An asparagine on an exposed helix, flanked by glutamates and next to a hydrophobic patch, marked the centre of this site on an ArpU family phage packaging/lysis transcriptional regulator from Ligilactobacillus. The binder was a nanobody. All structures and effects here came from comparing computer predictions, and none was measured.

Target sequence: MNDKEKEIIKQVKRFFYKDYPKYKQLSVFADLSSVNFDGVKSSSNINHQEQRMVKAIEAKNIVEMVNTIIDNICDSRYKTILKKCYLQNVPKWQVENELMYSHSTFYKLQNEALLLFAELFNKIIEVTI

Starting nanobody: QVQLVESGGGSVQAGGSLRLSCAASGVKRPINVMGWFRQAPGKQREFVAAISWWNGKTYYADSVKGRFTITRDNAKNTMYLQMDSLKPEDTAVYYCNASIIPRLGFLEKYWGQGTQVTVSS

Predicted starting complex, target first:
Amino acid sequence: MNDKEKEIIKQVKRFFYKDYPKYKQLSVFADLSSVNFDGVKSSSNINHQEQRMVKAIEAKNIVEMVNTIIDNICDSRYKTILKKCYLQNVPKWQVENELMYSHSTFYKLQNEALLLFAELFNKIIEVTI
Amino acid sequence: QVQLVESGGGSVQAGGSLRLSCAASGVKRPINVMGWFRQAPGKQREFVAAISWWNGKTYYADSVKGRFTITRDNAKNTMYLQMDSLKPEDTAVYYCNASIIPRLGFLEKYWGQGTQVTVSS
């Protein structure tokens, strides 16, 4: 595995650790019905609620794109690793045991799955133009 | 460089209709969400409608539900807002907004210059 591929894997892991949880948390507010009953009742907060709603819509779209990418992966090994390890946050040792993979086989498949995700994410972005 | 150009604004009597367009040019990466906001004189900018580019799902402010319809044309990178049963309260400058998906990272957001909609009694 070359240095470029290692950097891509690092970026995908960072996305799942840093960015995706933020998008998922924000996506909950895409339904406007849940926003009006906070302890903040001042008239100055109407603009903030609309900004939060727009951010929620944007985040929900990202979450749906990620789920769609992973759900459409044909190789069930890659799909399972991505769902369990990176969407459901199941510990890697537990996924290794559940799938009955050797340590070396699991890390090979995980790296391949992360590279595939990066390719599909970028390709879907380019194709939807 | 991404540019958003609104068109279709104008003056109409109450109960009339207008159709706004927003064309995105210079888009190198896919659109995430496009939307319409409006600002009346002396008021804060408020959300009107949005559409998710990937799946076409739509969102509306309560004040416009049932009267306004947002649509998209993916091939032209263009969003539309059909405004029916217009009221004087809909008078505002309407702004197009887009978020663009960069490679694995933060969303980039862009605004148009606005188009005036005037609804007279």

That asparagine was target N61. The nanobody's CDR1 and CDR2 met its helix, while CDR3 reached target F15, I62, M65 and F121.

The first step was R29F in CDR1, where the arginine lay against target I125. Versus the starting design, the variant was predicted to be the stronger binder, and it became the current lead. The phenylalanine only grazed target I129, while binder S52 picked up target N61 and binder L104 reached target F117. The benefit may have been indirect.

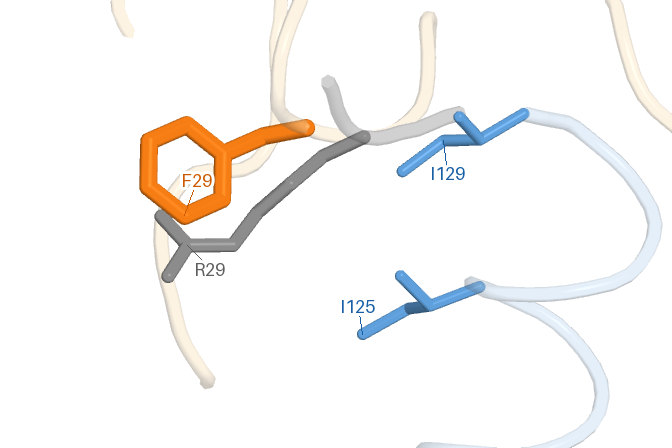
R29F near target I125 and I129, with the old side chain gray, the new one orange and target residues blue. Throughout, dashed lines are the polar contacts of just the one model drawn; only those that persist from model to model count as bonds in the text.

Next came F106Y in CDR3, whose phenylalanine brushed target Y23. The predicted call was no real effect on binding, so F106 stayed. The tyrosine skimmed target R14 and Y23, probably too peripheral for its hydroxyl to matter.

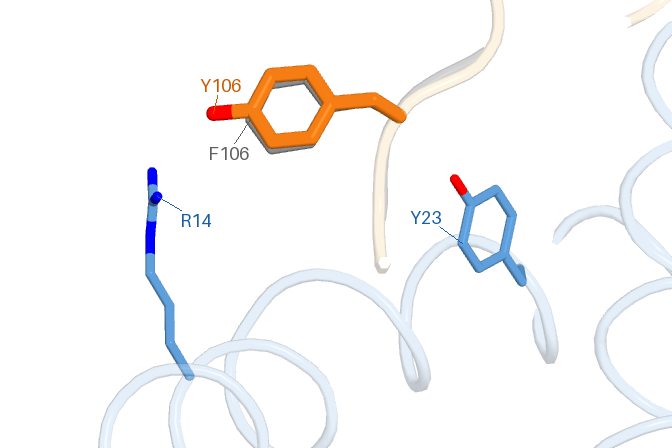
F106Y beside target R14 and Y23.

W54S removed a CDR2 tryptophan that hydrogen-bonded to target N61 and covered target E64, M65 and T68. It was modelled as binding-neutral and was not kept. Serine made no lasting contact, but binder S52 now hydrogen-bonded to target N61, which may have compensated.

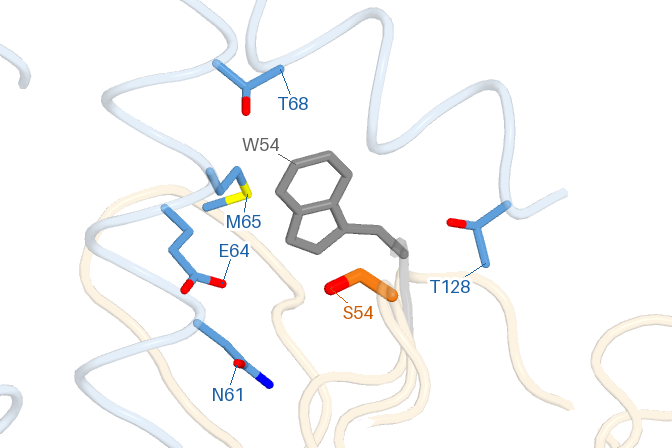
W54S with target N61, E64, M65 and T68.

S99P replaced a CDR3 serine resting on target E58. It weakened predicted binding. Proline still touched that glutamate, but the nanobody's pose shifted, suggesting that the ring imposed an awkward backbone shape at the base of the loop.

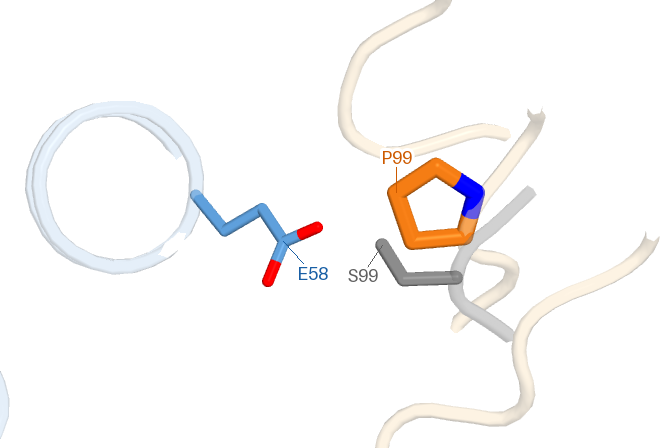
S99P next to target E58.

N32Q lengthened a CDR1 asparagine that hydrogen-bonded to the backbone of target E58, engaged target N61 through both side chain and backbone, and touched target I62. Versus the current lead, the variant was expected to be the weaker binder. Glutamine kept only a hydrogen bond to target N61, likely because the extra methylene put the amide out of register.

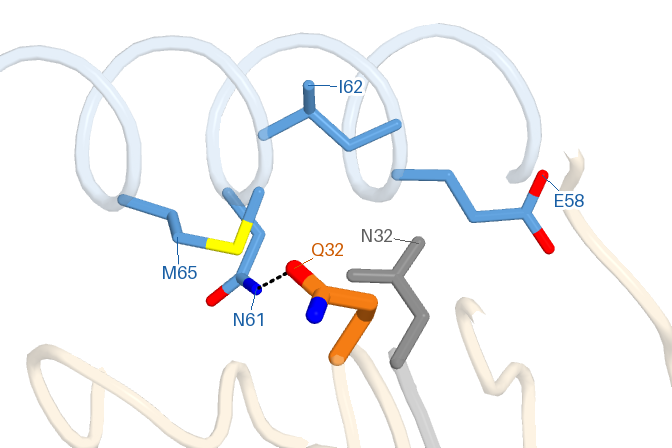
N32Q with target E58, N61, I62 and M65.

The next step was W54N, again removing the indole from target N61, E64, M65 and T68. The prediction was essentially unchanged binding, and the tryptophan stayed. Asparagine only brushed target N61, though new contacts from binder F29 and P30 to target I125 and I124 may have offset the loss.

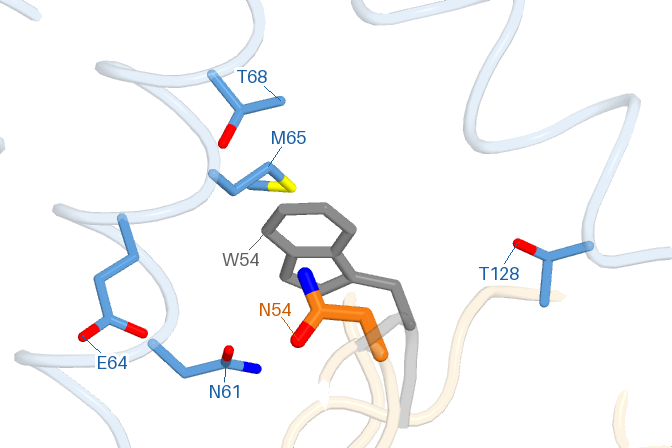
W54N with target N61, E64, M65 and T68.

V33I enlarged a CDR1 valine seated on target I57 and E58. The substitution was computed to be neutral for binding and was left behind. Isoleucine kept both contacts and added target N61, so there seemed to be room for another carbon but little reward for it.

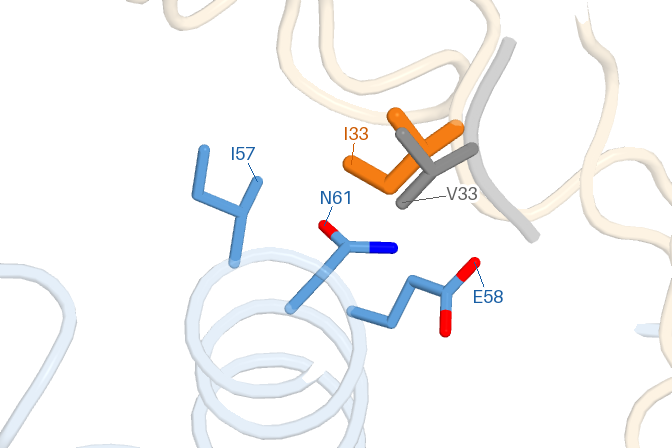
V33I against target I57, E58 and N61.

L104F altered the CDR3 leucine nestled among target F15, F117 and F121. It weakened binding in the model. The ring kept those partners and added target Q11, V12 and A118, but binder S52 and L107 lost their packing on target N61 and E58. Perhaps fitting more bulk into this pocket disturbed the hold on the central helix.

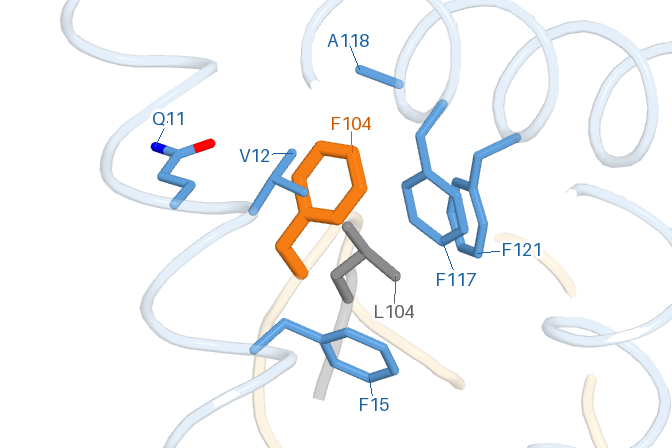
L104F among target Q11, V12, F15, F117, A118 and F121.

W54R put a positive charge where the tryptophan had met target N61, E64, M65 and T68. The variant was predicted to bind about as well as the current lead, which stood. Arginine made only glancing contact with target E64, M65 and T68, and no salt bridge appeared, so the nearby glutamate apparently offered little to gain.

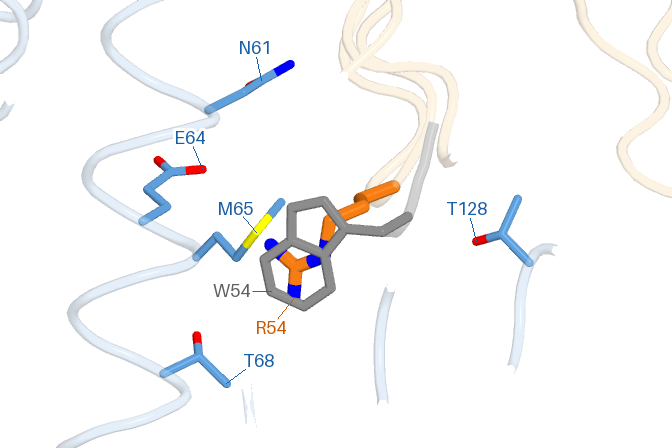
W54R with target N61, E64, M65 and T68.

Then came N32K, at the asparagine bonded to target N61 and the backbone of target E58. The predicted call was a large reduction in binding. Lysine lost that whole hydrogen-bond network and lay on target M65 instead. A long side chain that can only donate hydrogen bonds presumably could not replace a short amide that also accepts them.

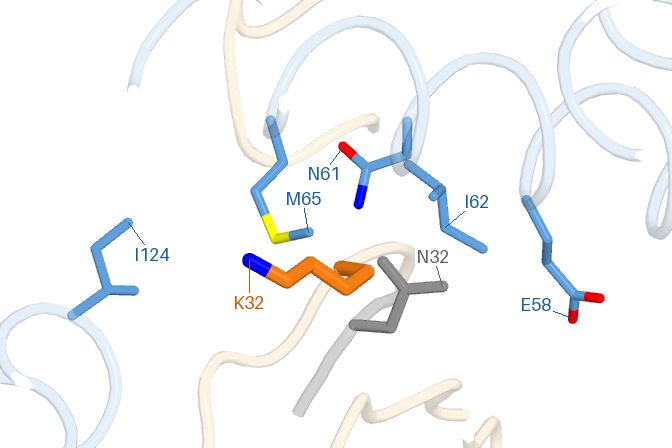
N32K with target E58, N61, I62 and M65.

V33N swapped the valine on target I57 and E58 for a polar residue of similar size. It was a loss for predicted binding. Asparagine hardly reached either residue, and the backbone of binder F47 lost its hydrogen bond to target E50. Since isoleucine was tolerated, this spot seemed to need nonpolar packing.

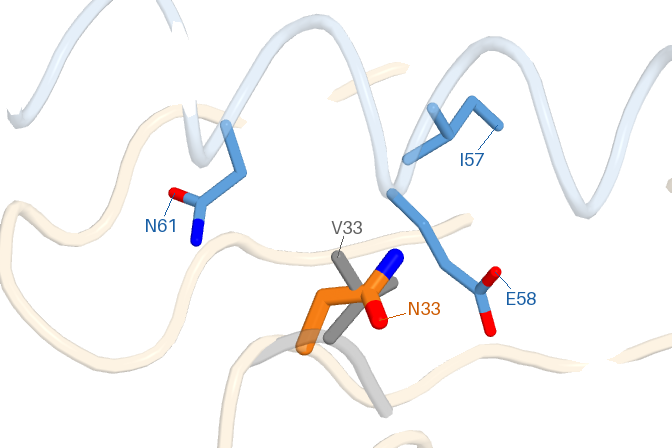
V33N near target I57, E58 and N61.

I101W changed the CDR3 isoleucine that sat against target I62, M65 and F121. It weakened computed binding. Tryptophan retained those contacts and added target I125, but binder L104 came away from target F117. The indole may have been too large to let its neighbour settle.

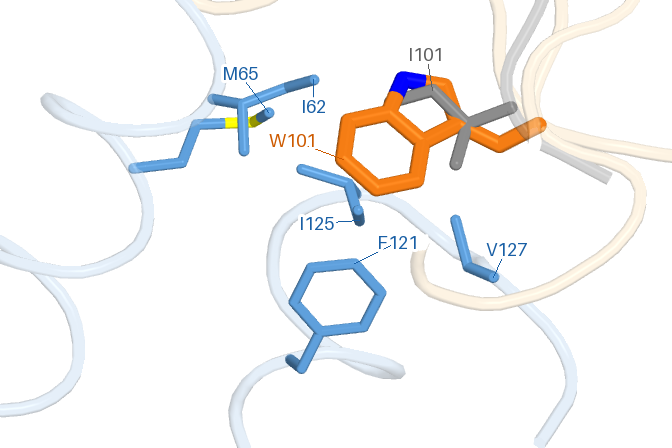
I101W among target I62, M65, F121 and I125.

I101P put proline at the same position, facing target I62, M65 and F121. Versus the current lead, this was predicted to be a far weaker binder. No reliable bound arrangement emerged, leaving no contacts to interpret. Proline removes a backbone NH and restricts the chain, so it may have distorted CDR3.

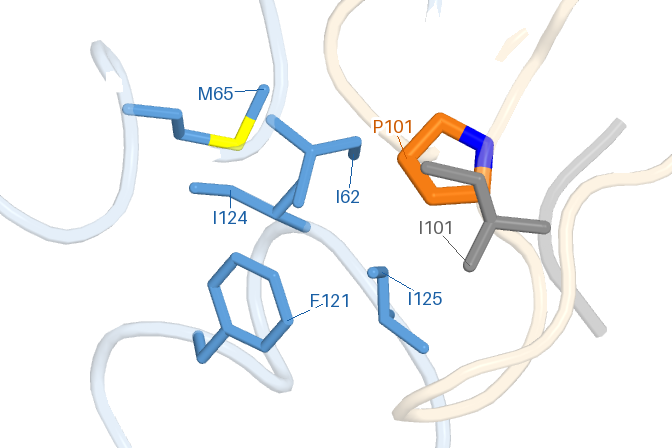
I101P with target I62, M65, F121, I124 and I125.

The following step was P30A, at a CDR1 proline touching target I125. The prediction was enhanced binding, and A30 joined F29 in the current lead. Alanine kept the contact and formed a backbone-to-backbone hydrogen bond with target I125, which binder I101 now touched as well. The likely explanation was that alanine has the backbone NH that proline lacks.

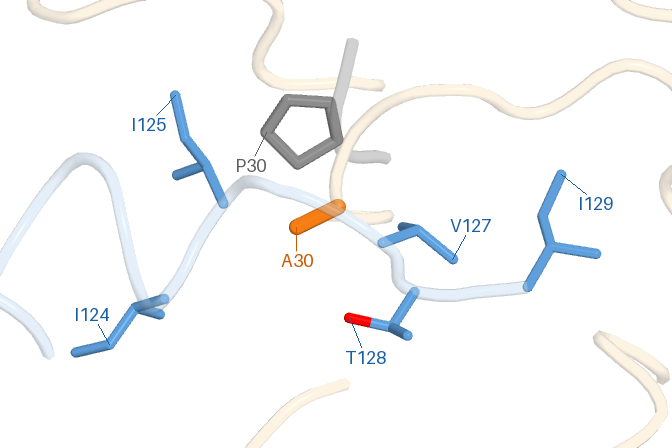
P30A beside target I124, I125, V127, T128 and I129.

W54I placed a branched aliphatic residue where the tryptophan spanned target N61, E64, M65 and T68. It was a gain for modelled binding and was carried forward. Isoleucine packed only on target N61, but CDR1 gained contacts: binder K28 paired backbones with target V127, binder F29 met target E126, and binder N32 packed on target E58. A compact hydrophobe may have let that loop settle. However, serine, asparagine and arginine had been tried before P30A, so the comparison with them was imperfect.

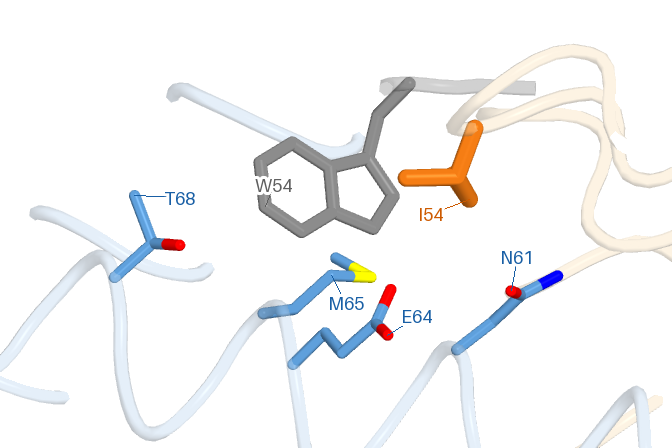
W54I with target N61, E64, M65 and T68.

F29W enlarged the ring now lying on target E126. It left predicted binding about the same, so F29 remained. Tryptophan touched target I125 and E126, while binder Y59 lost target M53. Either aromatic seemed adequate here.

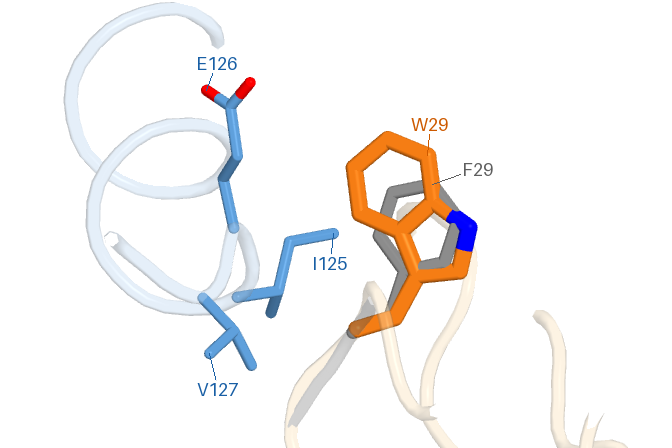
F29W beside target I125, E126 and V127.

F29I exchanged that same ring on target E126 for a beta-branched side chain. Versus the current lead, the variant was expected to bind much more weakly. Isoleucine only grazed target I125, and the backbone bond from binder K28 to target V127 disappeared. Hydrophobicity alone was apparently insufficient, and a flat ring may have helped keep the two backbones aligned.

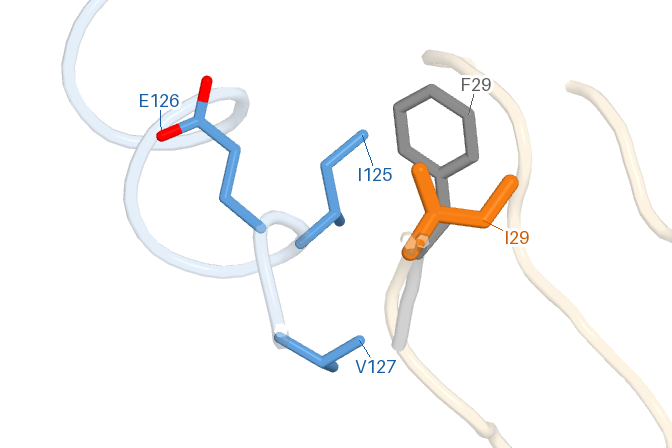
F29I beside target I125, E126 and V127.

The best design overall carried R29F, P30A and W54I. It had a confidently modelled interface and was predicted to bind far better than the starting nanobody.

Final sequence: QVQLVESGGGSVQAGGSLRLSCAASGVKFAINVMGWFRQAPGKQREFVAAISWINGKTYYADSVKGRFTITRDNAKNTMYLQMDSLKPEDTAVYYCNASIIPRLGFLEKYWGQGTQVTVSS

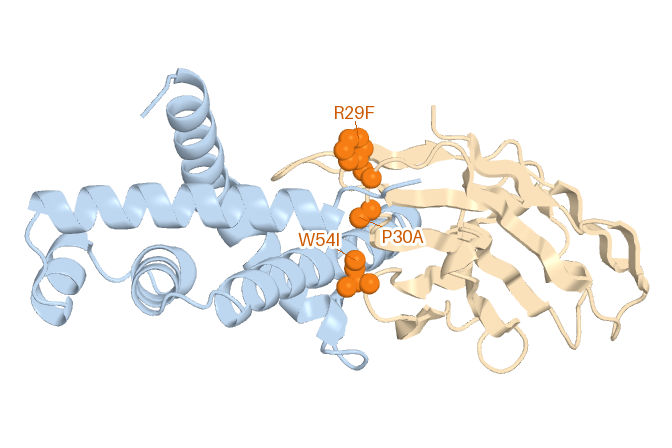
The whole final complex, with the target pale blue, the binder pale orange and the side chains changed by R29F, P30A and W54I as orange spheres.

For this target, the predictions favored a binder that held the central helix with precisely placed hydrogen bonds and paired its CDR1 backbone with target I125 and V127. That meant asparagine at binder position 32 for target E58 and N61, an aromatic at binder position 29, and alanine with its free NH at 30. Binder position 33 suited valine or isoleucine. The hydrophobic patch around target F121 preferred the medium aliphatic side chains of binder I101 and L104. Binder position 54 was tolerant, with isoleucine giving the only gain, and 106 accepted either ring tried. The salt bridge from binder K109 to target E58 was present in both the starting and final designs but was never tested.

On the binder, the predictions argued against proline at 30, 99 or 101, longer side chains at 32, a polar residue at 33, and isoleucine or arginine at 29. They also disfavored bulky aromatics at 101 and 104, even though those touched more of the target.